# Side-chain choices in a minibinder for 4-hydroxyphenylacetate 3-monooxygenase reductase

This site on the reductase component of 4-hydroxyphenylacetate 3-monooxygenase poses a problem of mixed chemistry. Aromatic rings lie among small hydroxyl-bearing residues, exposed backbone and basic side chains, beside a proline-rich N-terminal segment. A binder must cover nonpolar surface while compensating polar groups for the water they lose.

Target sequence: MTSENTDRPSPPVPSEVGEGLKAAFRAHPAGVAIITAMTPDGPVGLTASSVASVAVDPAAIVFSVTRATGSAGAILSAGSFVVHLIDDEHSALAQSFAVSGAERFTPEQGWGALPTGEPYLREARAAMRGHTMTTVAVGSSTVVVAEIDEVLLGRPGRPLVYLDRRFHTLAQDPD

Starting binder sequence: SEADKKELAKYEDEFEFISEFFAFGDSPEGVKQFGDLAKEVKSPKVLLEFLEAAAEEQSLDAWEAALKVYDEKFPDAN

Co-folded model of the target and the binder:
Amino acid sequence: MTSENTDRPSPPVPSEVGEGLKAAFRAHPAGVAIITAMTPDGPVGLTASSVASVAVDPAAIVFSVTRATGSAGAILSAGSFVVHLIDDEHSALAQSFAVSGAERFTPEQGWGALPTGEPYLREARAAMRGHTMTTVAVGSSTVVVAEIDEVLLGRPGRPLVYLDRRFHTLAQDPD
Amino acid sequence: SEADKKELAKYEDEFEFISEFFAFGDSPEGVKQFGDLAKEVKSPKVLLEFLEAAAEEQSLDAWEAALKVYDEKFPDAN
């Protein structure tokens, strides 16, 4: 007999395809990025593992967000945002977006702002300011295709990578 | 309620962060982090949103971690 208590959701029922997808991606390394925007209510940001290059002309990248609420929703509504490709020094900063009450966007963390207002991490390997070209809804997720308006190259560094469900750095070439 | 909406808003960014990485499979660290965040929640309705988020990601481990917290904090809420 099915429970009448609608306040308490049922346990998830994993799909075979969904579990297979998670298993396939577990050992697939993903670069870690931080995406930021300025809103009337202050700076917002999120950590993403889905950033990829799409085209050079127009200069375009793609990323996805889940739920498109909170900071993700604000970034989708913003006139512009900055995608930061970060290195291993920024692992704690990237993870701070999962910590309730964590200090964010401080000068001590390395944050400043672009002349256009967006939070900018000067020490990122690269920062790309862009705007939404189009979006595609996929379930609760949103795929964002962004046209890049400006690229700020930083110092070379070891990219922050997500692999085997952990944050990693790449070993430095001994030469 | 308005208080519930305000409390839920505190966790929207943390949900996005944790959900971003569930696509790679549940990590023990991520599941623990999700459960620890759930322990801070004051409203049973807000904690039900944690269960819903884990269900949307098809994460049984995260769902069970949040359920354990829900049952411990709100034993009479059923």

The binder has 78 residues and four helices. Every structure and binding outcome here comes from prediction, with no experimental measurement. Each variant is compared with its parent, the best design up to that point.

## 1. Pro28Trp

Were the binder to take on Pro28Trp, the predicted result would be essentially no change in binding. The helix 2 proline only grazes target Arg165, and tryptophan finds no stable partner, so its large ring appears to go unused. The parent is kept.

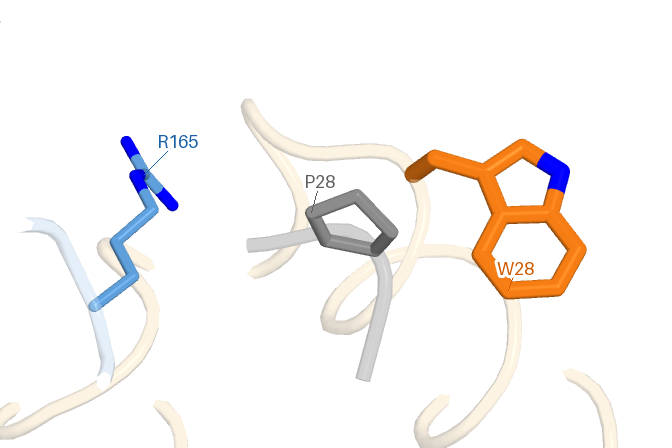
Pro28Trp near target Arg165, with the old side chain gray, the new one orange and target residues blue. In every panel, a dashed line is a polar contact in that particular model; a bond that most other predictions lack is treated as absent in the text.

## 2. Leu60Ile

The Leu60Ile variant is expected to bind about as well as the parent. In helix 4, leucine rests against target Pro12, whereas isoleucine meets target Pro14. One nonpolar contact apparently replaces another of similar value, and leucine stays.

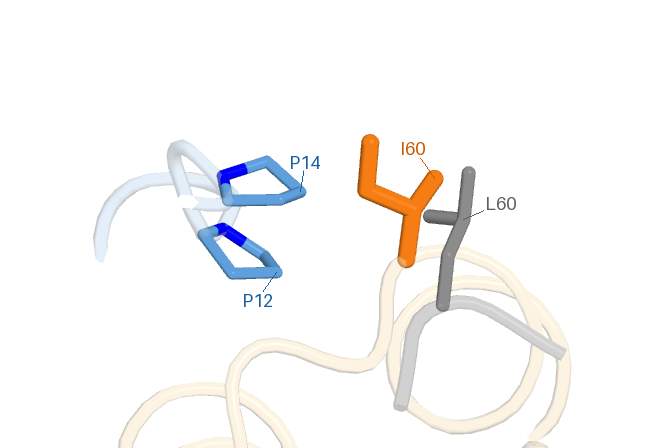
Leu60Ile with target Pro12 and Pro14.

## 3. Ala55Leu

It seems that Ala55Leu is inconsequential for predicted binding. Both side chains reach target Pro12 from helix 3, and the larger one gains no further partner. Alanine is retained.

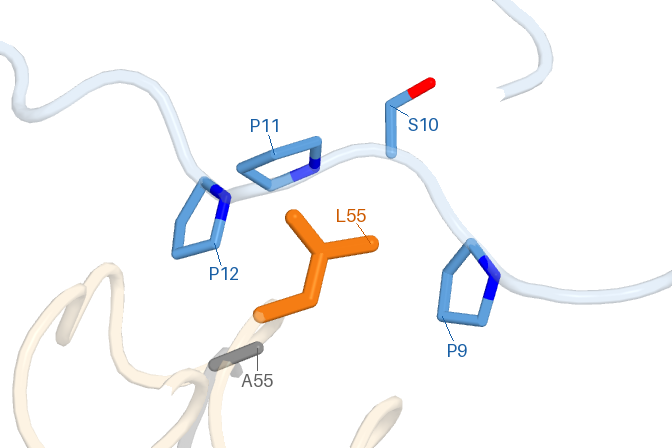
Ala55Leu beside target Pro9, Ser10, Pro11 and Pro12.

## 4. Gly30Leu

Against the target, Gly30Leu makes for a far better predicted binder. Glycine in helix 2 has no lasting target contact, and leucine merely brushes target Tyr162. Elsewhere, binder Glu12, Phe15 and Glu20 gain packing against target Thr69, Arg67 and Ser49, respectively, while binder Ser27 leaves target Arg165.

So light a direct contact hardly explains so large a gain. Leucine favors a helix much more than glycine does, and may steady the fold that presents helix 1. This variant becomes the parent.

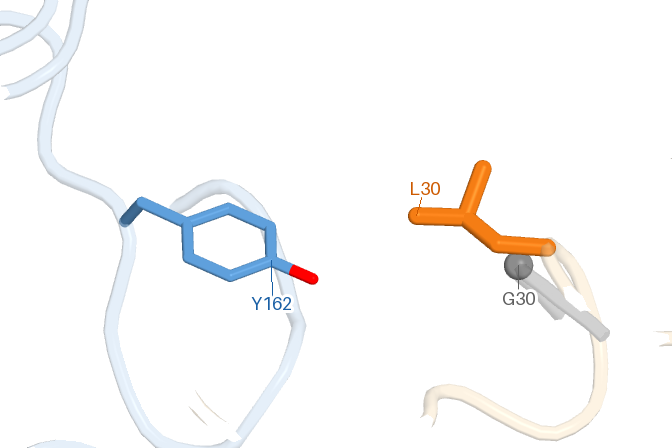
Gly30Leu with target Tyr162.

## 5. Asp26Thr

For Asp26Thr, the prediction is that binding falls sharply. Either loop residue hydrogen-bonds through its backbone to target Arg165, but only aspartate forms a salt bridge with target Lys22. Losing that charge pair is the likeliest cause, although binder Glu12 also loses its hydrogen bond to the backbone of target Gly70. Aspartate stays.

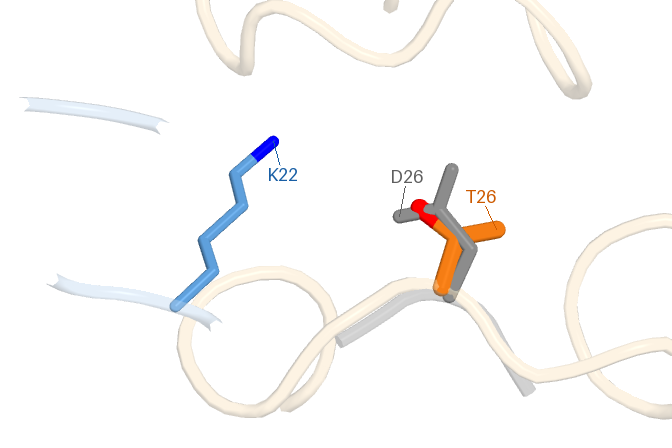
Asp26Thr with target Lys22.

## 6. Ala23Lys

Relative to the parent, Ala23Lys is predicted to favor complex formation. The helix 1 alanine only skims target Lys22 and Phe25. Lysine reaches target Thr66, packing against it and forming a hydrogen bond, and binder Glu20 gains a hydrogen bond to the same residue. A long chain with a polar tip plausibly suits threonine, which offers both a methyl and a hydroxyl group. Ala23Lys is carried forward with Gly30Leu.

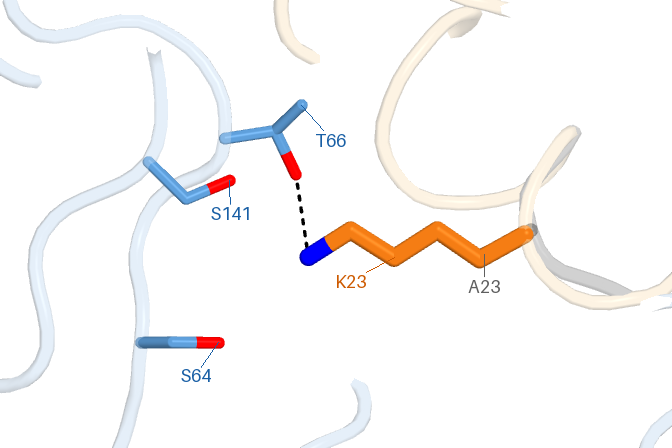
Ala23Lys with target Ser64, Thr66 and Ser141.

## 7. Asp13Phe

Were the binder to take on Asp13Phe, the expected result would be weaker binding. From helix 1, aspartate hydrogen-bonds to the backbone and side chain of target Ser71 and pairs with target Arg104. Phenylalanine instead lies against target Val44, Gly45, Phe97, Arg104 and Phe105. The added packing apparently cannot repay the lost polar bonds, even though binder Glu14 takes up a salt bridge to that arginine. The parent stands.

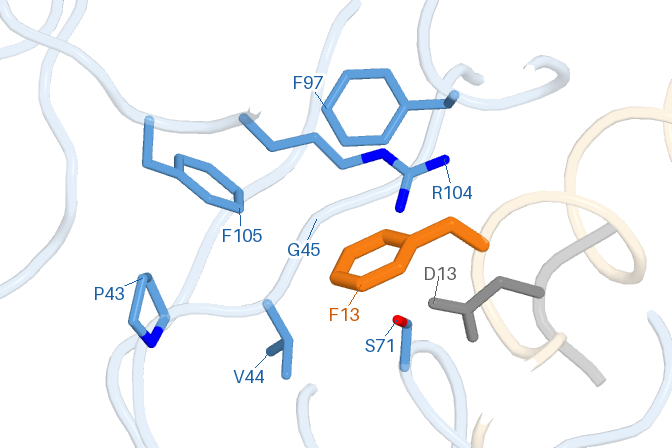
Asp13Phe among target Val44, Gly45, Ser71, Phe97, Arg104 and Phe105.

## 8. Glu57Met

The Glu57Met variant is predicted to bind more avidly than the parent. This helix 3 position keeps its backbone hydrogen bond to target Lys22, so its own contacts do not explain the gain. Binder Glu16 adds packing with target Val65 and hydrogen bonds to target Thr66 and the Arg67 backbone, while binder Glu14 and Glu20 lose hydrogen bonds. The benefit may be indirect, perhaps from removing a charge on a very acidic binder. Glu57Met joins the parent.

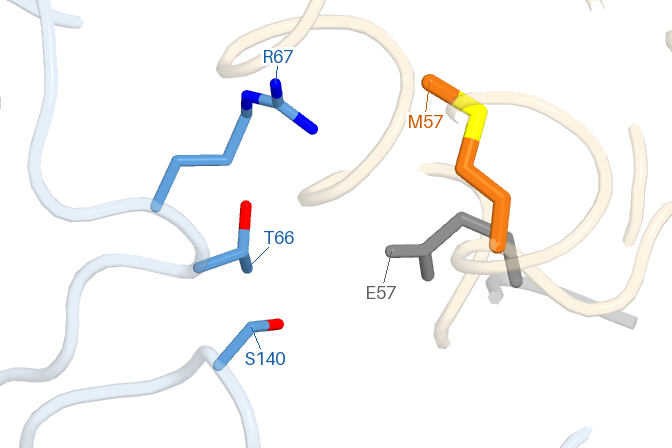
Glu57Met with target Thr66, Arg67 and Ser140.

## 9. Glu16Gln

Placed in the parent, Glu16Gln seems to matter little to computed binding. The helix 1 glutamate contacts target Val65, Thr66 and Ala72, with hydrogen bonds to target Thr66 and Arg67. Glutamine bonds to that threonine through its own backbone and leans on the arginine. New contacts from binder Ser19 and Glu20 to the same loop may compensate for what is lost. Glutamate is kept.

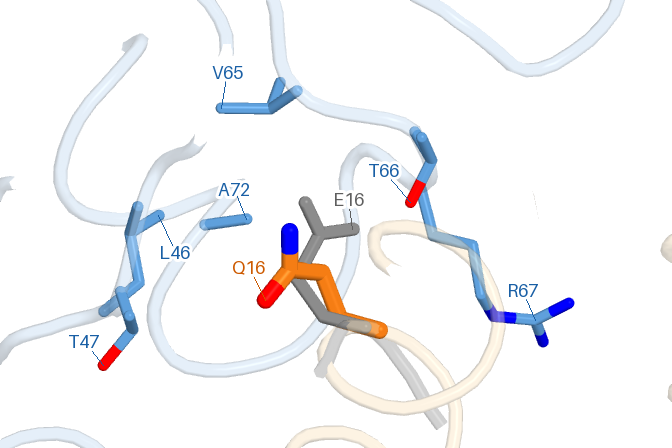
Glu16Gln with target Val65, Thr66, Arg67 and Ala72.

## 10. Phe21Gln

Against the target, Phe21Gln makes for a far worse predicted binder. The phenylalanine of helix 1 nestles among target Thr47, Ser49, Tyr162 and Phe167. Glutamine retains only the tyrosine, to which it adds a hydrogen bond. A flexible amide is probably a poor replacement for a broad nonpolar ring in this partly aromatic patch. Phenylalanine stays.

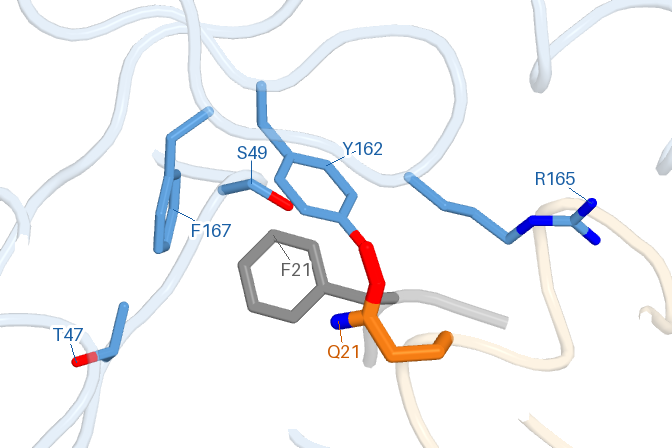
Phe21Gln among target Thr47, Ser49, Tyr162 and Phe167.

## 11. Gly25Arg

For Gly25Arg, modelled binding drops steeply. The loop glycine makes only glancing contact with target Lys22 and Arg165. Arginine packs against target Phe25 and Tyr162, but binder Glu20 loses packing with target Ser49, and binder Phe24 exchanges target Ala30 for Leu21. Added bulk, positive charge near basic target residues, or the loss of glycine's backbone freedom could each be responsible. Glycine is retained.

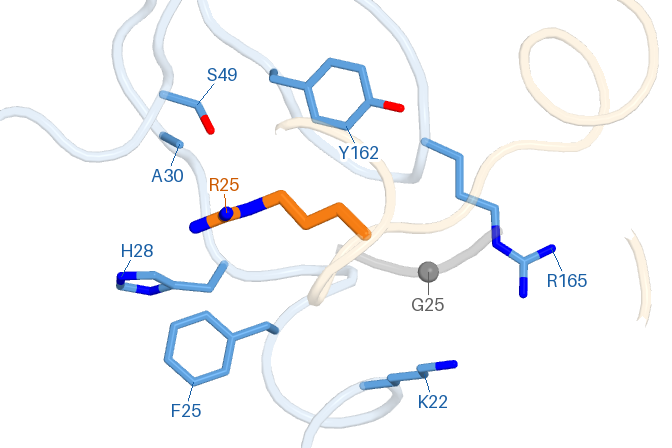
Gly25Arg with target Lys22, Phe25, Tyr162 and Arg165.

## 12. Glu14Gln

Relative to the parent, Glu14Gln is expected to leave complex formation largely unaffected. Both residues lie against target Ala98, Val99 and Ser100, although glutamine lacks the hydrogen bond to the serine backbone. Neither that bond nor the charge seems essential at this helix 1 position. The parent is unchanged.

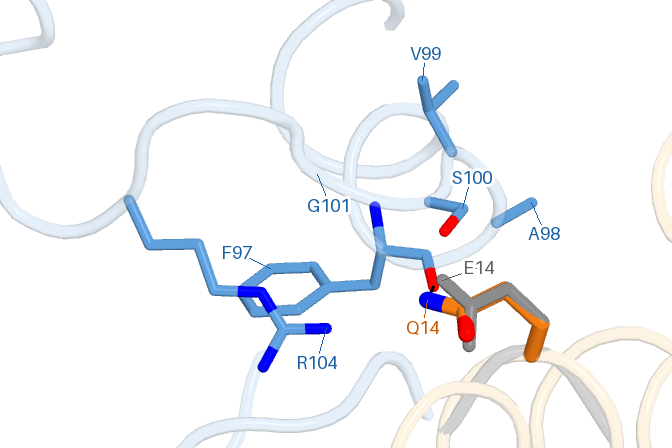
Glu14Gln beside target Ala98, Val99 and Ser100.

## 13. Glu52Lys

Were the binder to take on Glu52Lys, predicted binding would stay about the same. Either residue touches target Pro9 from helix 3. Tolerance of a charge reversal suggests that the contact uses the methylene groups common to both. The substitution is not adopted.

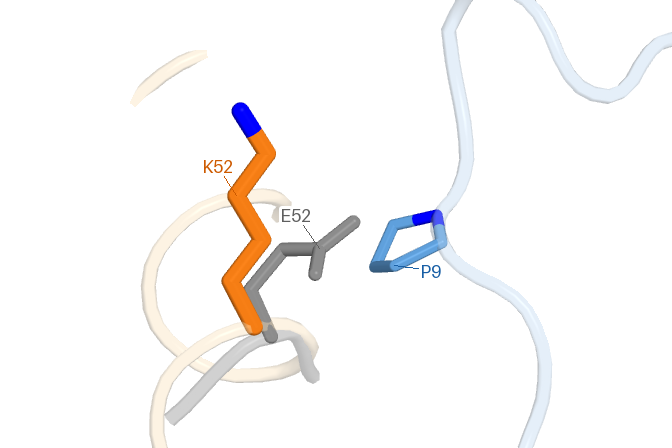
Glu52Lys with target Pro9.

## 14. Glu52Phe

The Glu52Phe variant is computed to bind about as well as the parent. The ring inherits the contact with target Pro9, while binder Glu16 rearranges around target Thr66 and Arg67. Aromatic rings often pair well with proline, but here acidic, basic and aromatic residues fare alike. Glutamate remains.

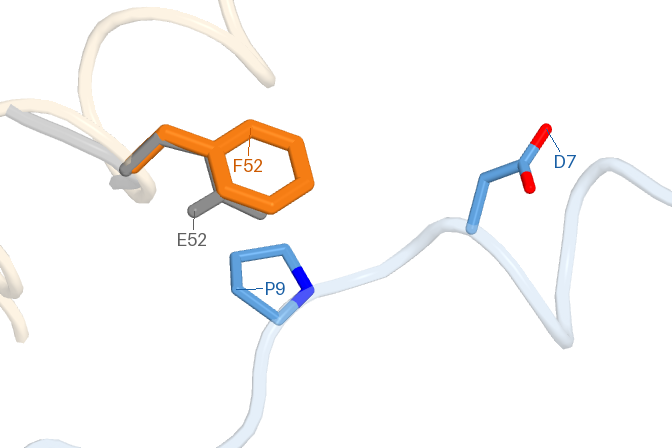
Glu52Phe with target Asp7 and Pro9.

## 15. Gln58Tyr

It seems that Gln58Tyr, placed in the parent, is unfavorable to predicted binding. This loop position keeps its backbone hydrogen bond to target Lys22. Binder Glu16 shifts its hydrogen bonds from target Thr66 to the backbone of target Thr69 and Gly70, but other variants rearrange that glutamate without penalty, so the contacts leave the cause unclear. Glutamine stays.

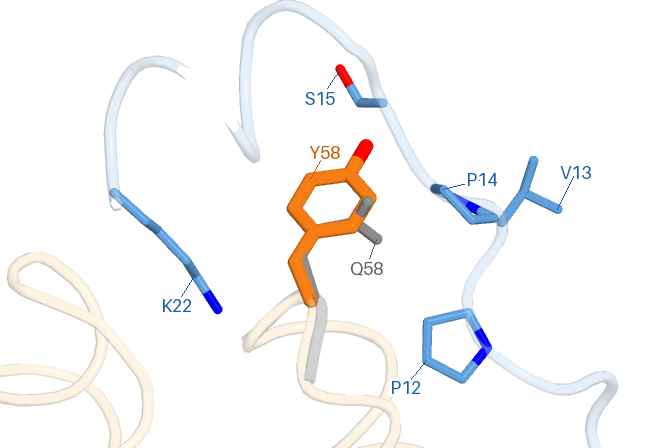
Gln58Tyr with target Pro12, Val13, Pro14, Ser15 and Lys22.

## 16. Gln33Met

Against the target, Gln33Met makes for a binder of similar predicted strength. The helix 2 glutamine hydrogen-bonds to the backbone of target Ala98, whereas methionine packs against that residue. The exchange of polar for nonpolar contact appears even, and the parent is kept.

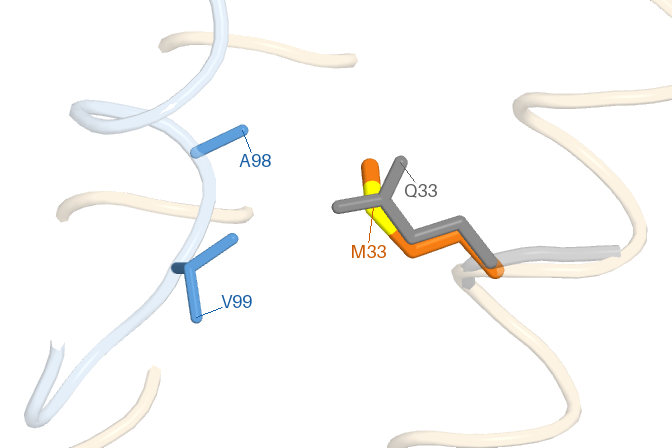
Gln33Met with target Ala98 and Val99.

## 17. Ala55Leu in the current parent

For Ala55Leu in this background, computed binding is flat. Leucine keeps alanine's contact with target Pro12 and now also reaches target Pro9. As in variant 3, extra bulk beside this possibly mobile segment brings no evident benefit, so alanine stays.

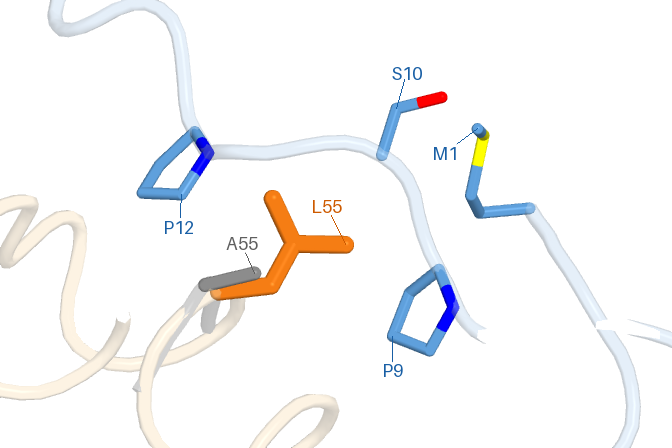
Ala55Leu with target Met1, Pro9, Ser10 and Pro12.

## What the target wants from a binder

The best design is Ala23Lys/Gly30Leu/Glu57Met, which has a confidently modelled interface and is predicted to bind far better than the start.

Its sequence: SEADKKELAKYEDEFEFISEFFKFGDSPELVKQFGDLAKEVKSPKVLLEFLEAAAEMQSLDAWEAALKVYDEKFPDAN

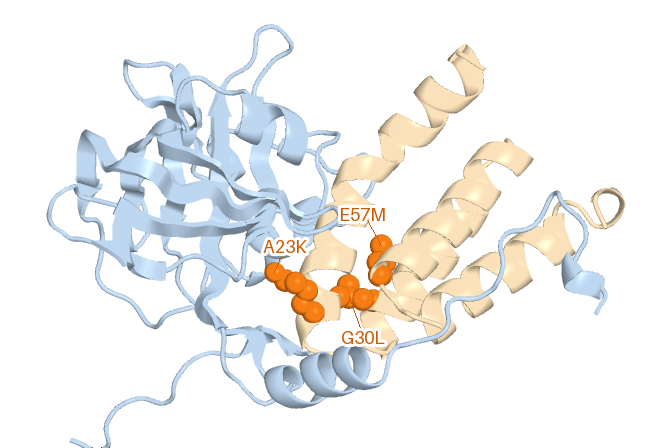
The whole Ala23Lys/Gly30Leu/Glu57Met complex, with the target pale blue, the binder pale orange and side chains that differ from the start as orange spheres.

The predictions favor an interface carried by binder helix 1 and the following loop. They call for a large nonpolar ring at binder position 21, facing target Tyr162 and Phe167, and for aspartates at positions 13 and 26, paired with target Arg104 and Lys22. Binder Phe17, Glu20 and Phe24 also engage this surface, although no substitution tests them.

The predictions further favor lysine at binder position 23, within reach of target Thr66, along with leucine at 30 and methionine at 57, whose benefits seem indirect. Binder positions 14, 16, 28, 33, 52, 55 and 60 tolerate the replacements tried without gaining from them.

The changes to avoid, by these predictions, are phenylalanine at binder position 13, glutamine at 21, arginine for the glycine at 25, threonine at 26 and tyrosine at 58. At this site, new contacts are not expected to make up for losing a well-placed charge pair or ring.